# Designing a nanobody against a mycobacterial Trm112 family protein

The target was a Trm112 family protein from an unclassified Mycobacterium: MIDEKLLKILVCPQDRGPLLLVTDERLREEHGLRERLREEHGLRERLREEHGSRDWLYNARLHRAYRIDDGIPVLLVGEAVEVDDADHQRLLELAGSPEAG

The starting nanobody, numbered sequentially along its chain, was: QVQLVESGGGLVQPGGSLRLSCAASRSNFRNLFVGWYRQAPGKERESVASHYKDGPPLYADSVKGRFTISRDNAKNTVYLQMNSLKPEDTAVYYCTTLNVYEAYRSWGQGTQVTVSS

Co-folded model of the target and the binder:
Amino acid sequence: MIDEKLLKILVCPQDRGPLLLVTDERLREEHGLRERLREEHGLRERLREEHGSRDWLYNARLHRAYRIDDGIPVLLVGEAVEVDDADHQRLLELAGSPEAG
Amino acid sequence: QVQLVESGGGLVQPGGSLRLSCAASRSNFRNLFVGWYRQAPGKERESVASHYKDGPPLYADSVKGRFTISRDNAKNTVYLQMNSLKPEDTAVYYCTTLNVYEAYRSWGQGTQVTVSS
Repeated sequence: MIDEKLLKILVCPQDRGPLLLVTDERLREEHGLRERLREEHGLRERLREEHGSRDWLYNARLHRAYRIDDGIPVLLVGEAVEVDDADHQRLLELAGSPEAG
Repeated sequence: QVQLVESGGGLVQPGGSLRLSCAASRSNFRNLFVGWYRQAPGKERESVASHYKDGPPLYADSVKGRFTISRDNAKNTVYLQMNSLKPEDTAVYYCTTLNVYEAYRSWGQGTQVTVSS
């Protein structure tokens, strides 16, 4: 899990704005969303998922999700997953509450 | 930072109704994601209802048709109307907001809802 202090300084590579954390623990409550995020990565992304947590950093302004591989954020525009409107609101429900929830 | 104050919880019989309110301390409330979550003893906190901007409200399957989220942007307040209450709805209910531009979520202190005959 990314430290909250680090989260405050990380920025989206596309718009340089702040990102929301969505943990895999929270995503397990939403199997469909969890699966869609993983599947939109392509073959390379599926291979990486065999070995690590699948926490995400989410840009709610642009609807772009960036995976965290073994604690390392993959903040590359070409690696972002585009999120549709229905999944967007569900991500907002899950985001930003690891210690409070 | 947004301060949230919930009210309206209490003890109610099965089949009854309650209306929860959550007043927010900040302007620009219209642009916040708002939601209601609940946590029963020994369980994880779960989403009950949410709303964002001009989108439709979302509800947990267990409350669809019985609960309604609404908001009054002039009063910076979000509501949860809970009808046809069941013992399984017993939980502490939490109000939450999320500012997507600041990437910041706030939680209220919670209000107890107990459904018991």

All structures and binding changes here were predicted by computer, and none was measured in an experiment.

1. The first design made A103L+Y104F in the nanobody's CDR3 loop, where Ala103 rested against target Pro18 and Leu20, and Tyr104 grazed that leucine. Computed binding fell sharply, and no reliable complex emerged. The larger side chain at 103 may have crowded the target, but the two effects could not be separated.

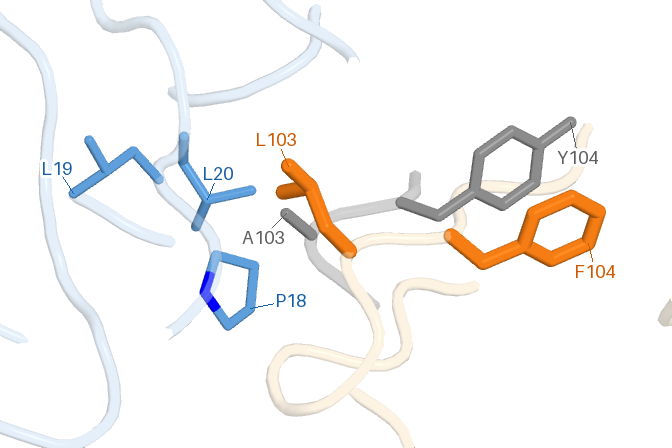
A103L+Y104F beside target Pro18, Leu19 and Leu20, with old side chains gray, new ones orange and target residues blue. In every panel, a dashed line is a polar contact in that particular model; the discussion ignores those that don't recur across predictions.

2. A103T alone put a branched side chain where the alanine met target Pro18 and Leu20. It scored below its parent, the starting nanobody. Threonine kept both contacts, while binder Tyr52 gained one with target Gln89 and binder Val100 lost its backbone hydrogen bond to target Arg61. The added bulk may have nudged the loop.

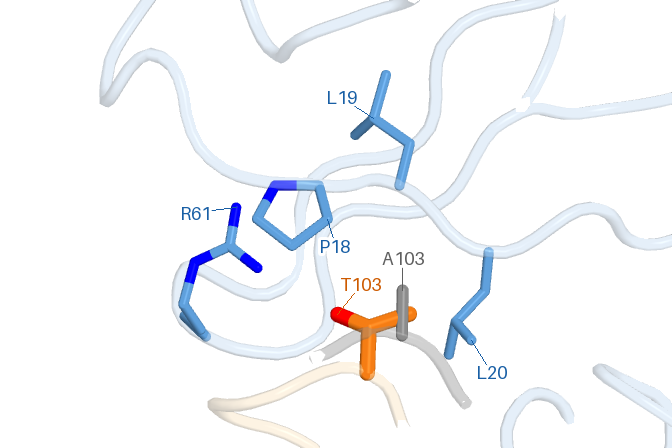
A103T with target Pro18, Leu19, Leu20 and Arg61.

3. In CDR2, Y52L replaced a tyrosine lying against target His88 and Leu92. Predicted binding was essentially unchanged, and the parent stayed. Leucine kept only the Leu92 contact, and the bond from binder Val100 to target Arg61 vanished again. That bond's loss therefore seems insufficient to explain A103T.

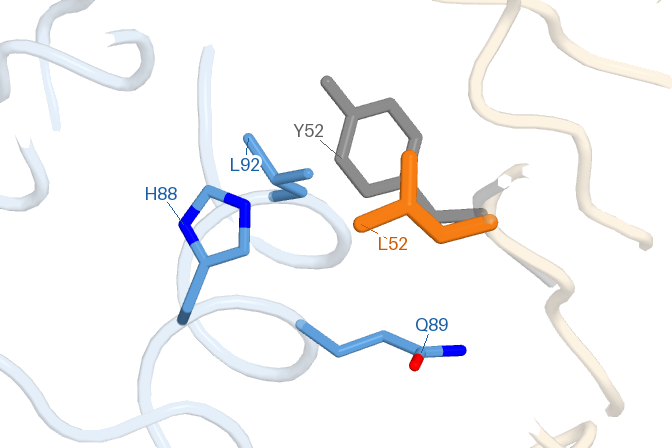
Y52L beside target His88, Gln89 and Leu92.

4. Y52W+P56E+A103P changed the same tyrosine, a CDR2 proline that brushed target Gln89, and the alanine facing target Pro18 and Leu20. The design badly underperformed in silico and could not be placed with confidence. Removing one proline and adding another could have reshaped both loops, though no single substitution could be blamed.

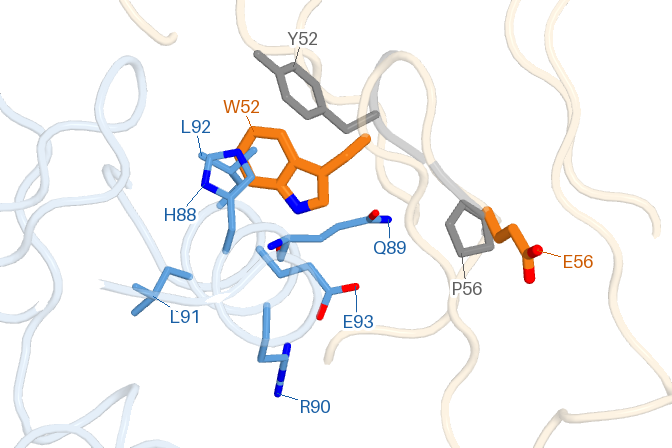
Y52W+P56E overlaid on the parent's pose, near target His88 through Glu93.

5. S50Y+Y52L+R105V combined the leucine at 52 with changes to two hydrogen-bonding residues. Ser50 in CDR2 bonded to target Gln89 and Glu93, and Arg105 in CDR3 to the backbone of target Leu92 and Ala95. The set was predicted to impair binding severely, and no convincing arrangement appeared. Since Y52L alone had been neutral, suspicion fell on crowding at 50 or valine's inability to replace arginine's hydrogen bonds.

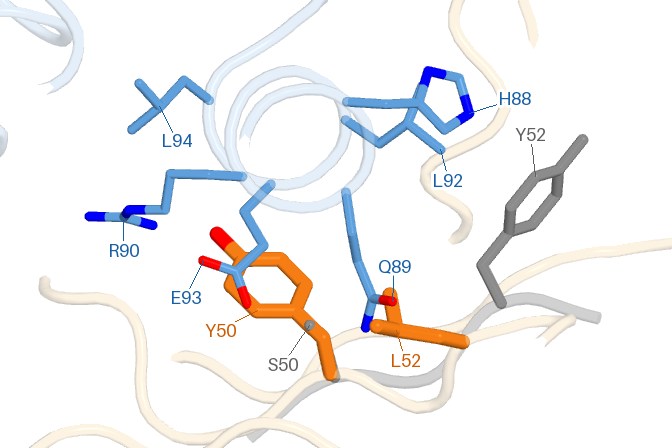
S50Y+Y52L overlaid on the parent's pose, near target His88, Gln89, Leu92 and Glu93.

6. F33Y+L98Q altered two hydrophobic residues: Phe33 in CDR1 touched target Leu92 and Glu93, while Leu98 in CDR3 touched target Leu20 and Leu92. This design scored far below the parent, with no dependable binding geometry. Both substitutions brought polar groups toward the target's leucines, where they may have shed water without finding hydrogen-bond partners.

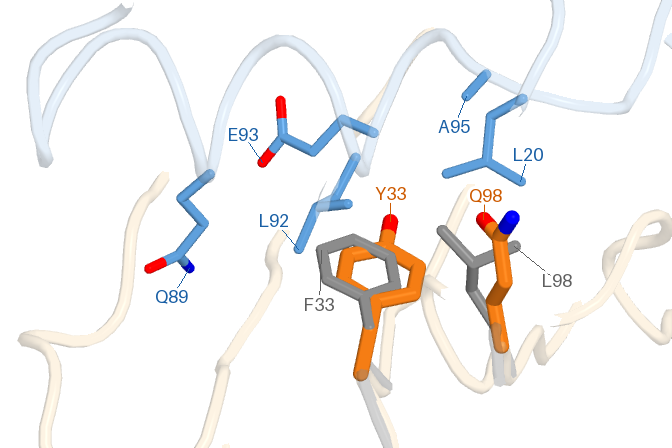
F33Y+L98Q overlaid on the parent's pose, near target Leu20, Leu92 and Glu93.

7. In CDR3, E102K+R105Y reversed the charge of a glutamate that skimmed target Pro18 and replaced the arginine bonded to the target backbone. The pair was expected to reduce affinity greatly, and the nanobody's placement became uncertain. Losing Arg105's hydrogen bonds was a plausible cause, although the charge reversal could also have contributed.

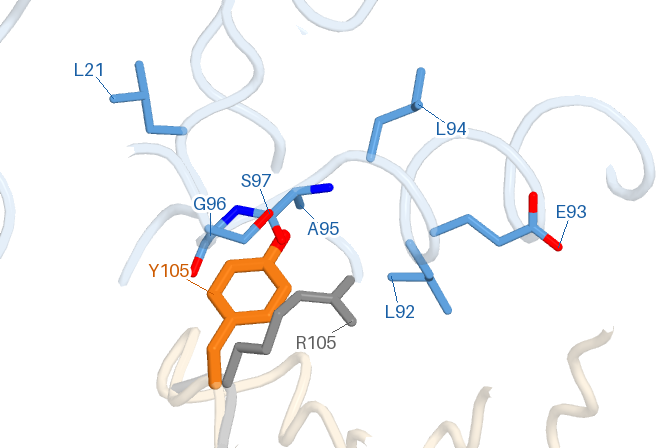
R105Y overlaid on the parent's pose, near target Leu92 through Ser97.

8. Y52W on its own enlarged the aromatic side chain facing target His88 and Leu92. It outperformed the parent in silico and was carried forward. Tryptophan kept both contacts, reached target Gln89 and formed a hydrogen bond with His88. Its broad indole ring, which carries an NH donor, probably suited this helix face better than tyrosine or leucine.

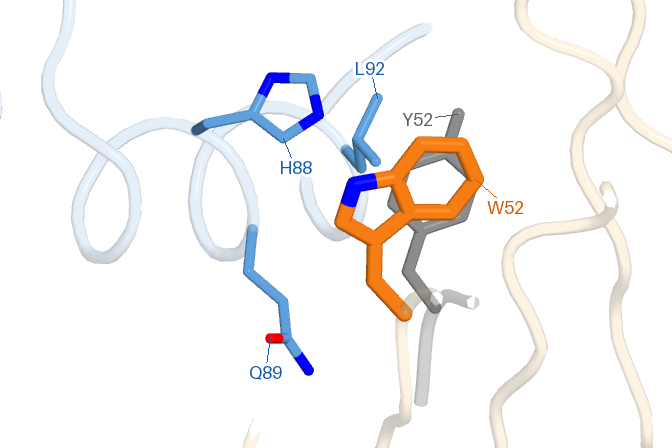
Y52W beside target His88, Gln89 and Leu92.

9. W52L+L98Y+V100G replaced the new tryptophan, the leucine touching target Leu20 and Leu92, and a CDR3 valine nestled against target Ala60 and Leu92. Computed binding dropped steeply, leaving no trustworthy complex to inspect. All three residues had touched target Leu92, so the substitutions may together have dismantled the hydrophobic cover around it.

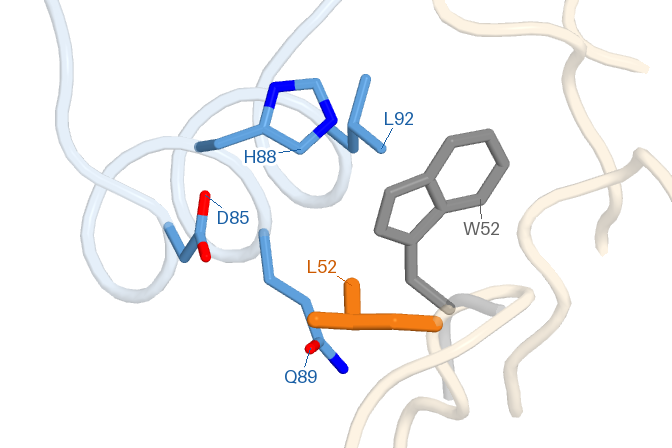
W52L overlaid on the parent's pose, near target His88, Gln89 and Leu92.

10. L58G removed a CDR2 side chain that lay along target Gln89 and Arg90. The substitution was predicted to impair binding. Glycine made only glancing contact with target Gln89 and Glu93, and the binder's framework Ser47 lost its hydrogen bond to Glu93. The position apparently benefited from a side chain long enough to reach the helix.

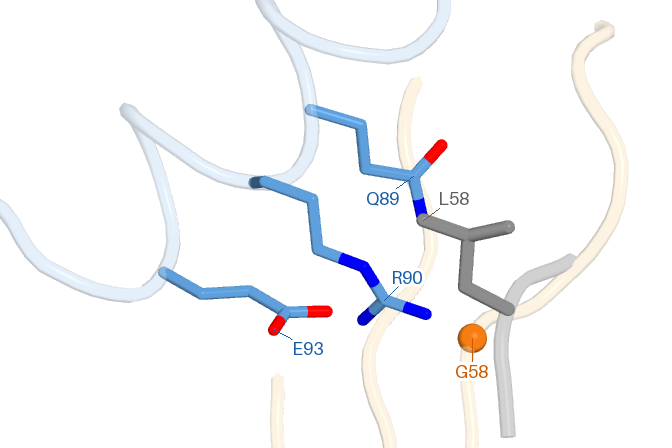
L58G beside target Gln89, Arg90 and Glu93.

11. D54T+L58R+Y101Q changed that same leucine, along with Asp54 in CDR2, which had no consistent target contact, and Tyr101 in CDR3, which leaned on target Arg61. Computed binding went up, and this design became the parent. Arg58 kept the leucine's contacts and added a salt bridge to target Glu93, despite the nearby positive charge of target Arg90. Binder Thr54 still had no steady partner, and Gln101 still met target Arg61. The salt bridge was the most visible explanation, but L58R was never tested alone.

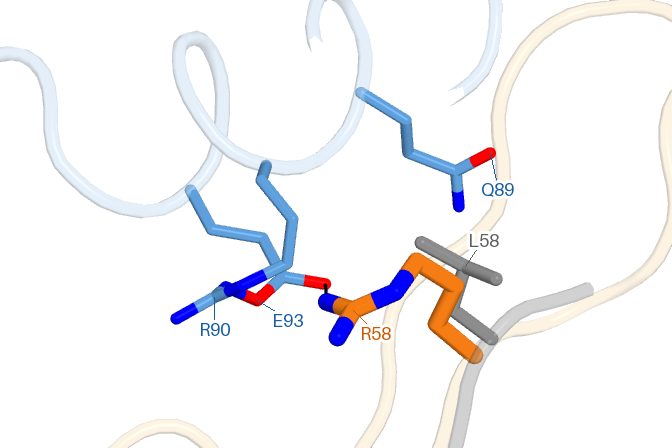
L58R beside target Gln89, Arg90 and Glu93.

12. R58Y+R105Y exchanged two arginines for tyrosines, one paired with target Glu93 and the other bonded to the backbone of target Leu92 and Ala95. The design scored far below the parent and yielded no credible pose. Tyrosine lacks arginine's charge and multiple hydrogen-bond donors, so either attachment point could have been lost.

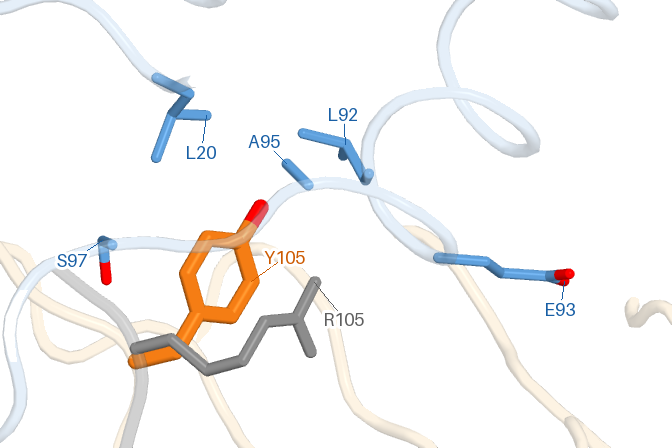
R105Y overlaid on the parent's pose, near target Leu92, Glu93 and Ala95.

13. L98I+Y104E modified the CDR3 leucine contacting target Leu20 and Leu92 and the tyrosine at the fringe of Leu20. The pair was expected to enhance affinity, and both substitutions were kept. Ile98 retained only the Leu92 contact, Glu104 remained peripheral, and binder Arg105 gained a hydrogen bond to the backbone of target Glu93. The loop may have settled differently, but the substituted residues' own contacts did not explain the gain.

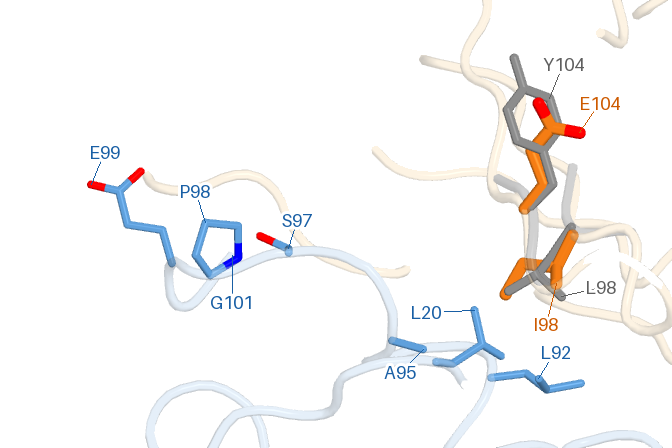
L98I+Y104E with target residues including Leu20, Leu92 and Ala95.

14. W52Y+R58L+Q101Y restored three starting residues. In the parent, Trp52 bonded to target His88, Arg58 now formed salt bridges with target Glu30 and Glu93, and Gln101 touched target Arg61. The reversion underperformed by a wide margin in silico. Positions 52 and 101 kept their neighbors and binder Phe33 gained contact with target Gln89, but the His88 hydrogen bond disappeared, and Leu58 touched only Gln89. This suggested that the polar interactions at 52 and 58, taken together, mattered.

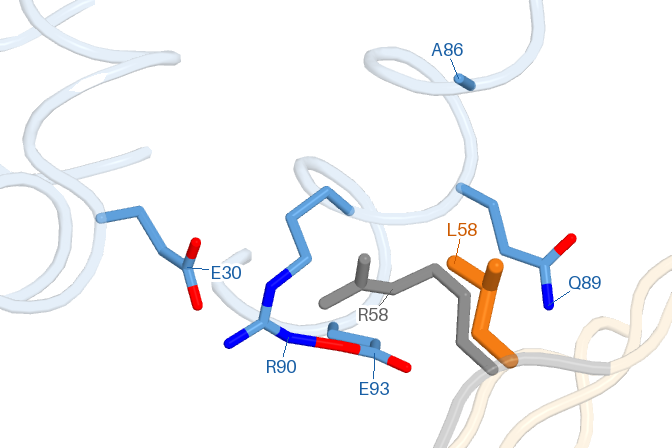
R58L near target Glu30, Gln89, Arg90 and Glu93.

15. F33Y alone added a hydroxyl to the CDR1 ring resting on target Leu92 and Glu93. Computed binding went down. The ring kept both contacts, but target Glu93 changed partners: it gained a hydrogen bond with binder Ser47, lost one with Ser50, and no longer fitted closely against Ser50 or Arg58. The hydroxyl may have disturbed the network around this glutamate.

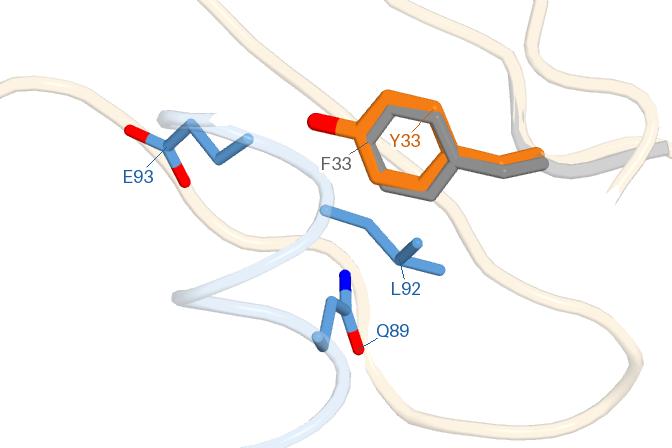
F33Y beside target Gln89, Leu92 and Glu93.

16. S50Y+R58A+I98L replaced the serine bonded to target Gln89 and Glu93, the arginine bridging target Glu30 and Glu93, and the isoleucine on target Leu92. The combination was predicted to impair binding heavily, and no clear binding mode emerged. Leucine at 98 had been tolerated in earlier parents, so removing two partners of Glu93 seemed the likelier cause.

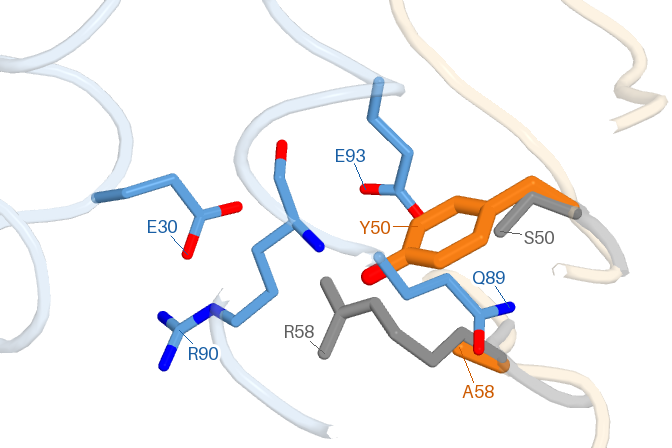
S50Y+R58A overlaid on the parent's pose, near target Glu30, Gln89, Arg90 and Glu93.

17. I98K put a lysine where isoleucine pressed against target Leu92. It scored far below the parent, and the complex could not be modelled reliably. The likely cost was burying a charge in a hydrophobic spot that had accommodated leucine and isoleucine.

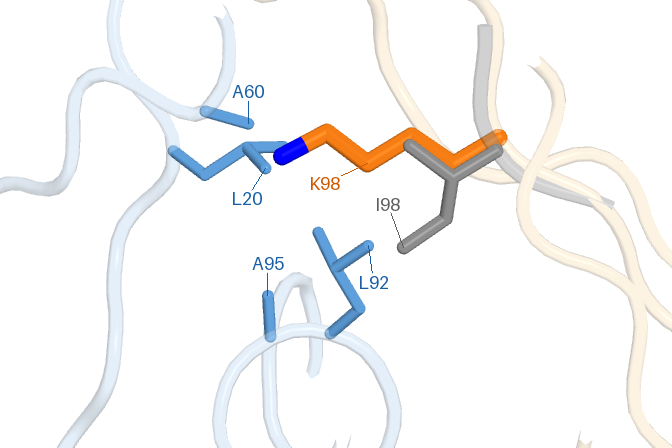
I98K overlaid on the parent's pose, near target Leu20, Ala60, Leu92 and Ala95.

Design 13 was the best overall, carrying Y52W+D54T+L58R+L98I+Y101Q+Y104E. It scored far above the starting nanobody, though its interface was predicted with only moderate confidence.

Its sequence was: QVQLVESGGGLVQPGGSLRLSCAASRSNFRNLFVGWYRQAPGKERESVASHWKTGPPRYADSVKGRFTISRDNAKNTVYLQMNSLKPEDTAVYYCTTINVQEAERSWGQGTQVTVSS

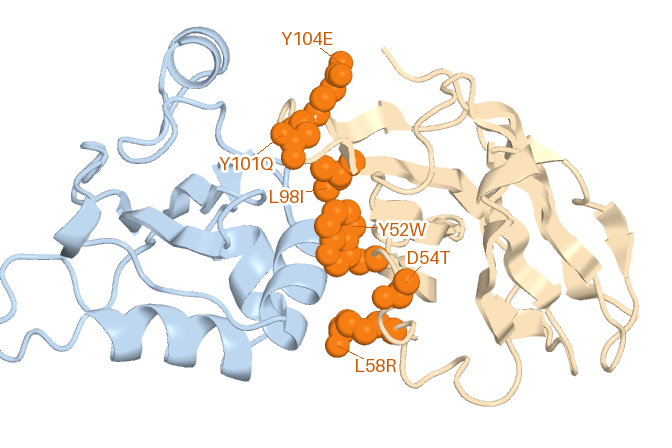
The final complex, with the target pale blue, the binder pale orange and side chains that differ from the start as orange spheres.

Against this target, the predictions favor a binder that grips the helix from His88 to Leu94 with both hydrophobic and polar contacts. Binder Phe33, Trp52, Ile98 and Val100 surround target Leu92, with the tryptophan also hydrogen-bonding to target His88. On the polar side, they favor a small serine at 50 for target Gln89 and Glu93, and a long, positive arginine at 58 for target Glu30 and Glu93. Binder Arg105 and framework Tyr37 hold the target backbone near the helix's end, while a compact Ala103 fits against target Pro18 to Leu20.

The predictions argue against a lysine at binder position 98, a hydroxyl on the ring at 33, glycine at 58 and extra bulk at 103. Tyrosine at 50 and replacing Arg105 also look risky, although that evidence came only from designs with several substitutions.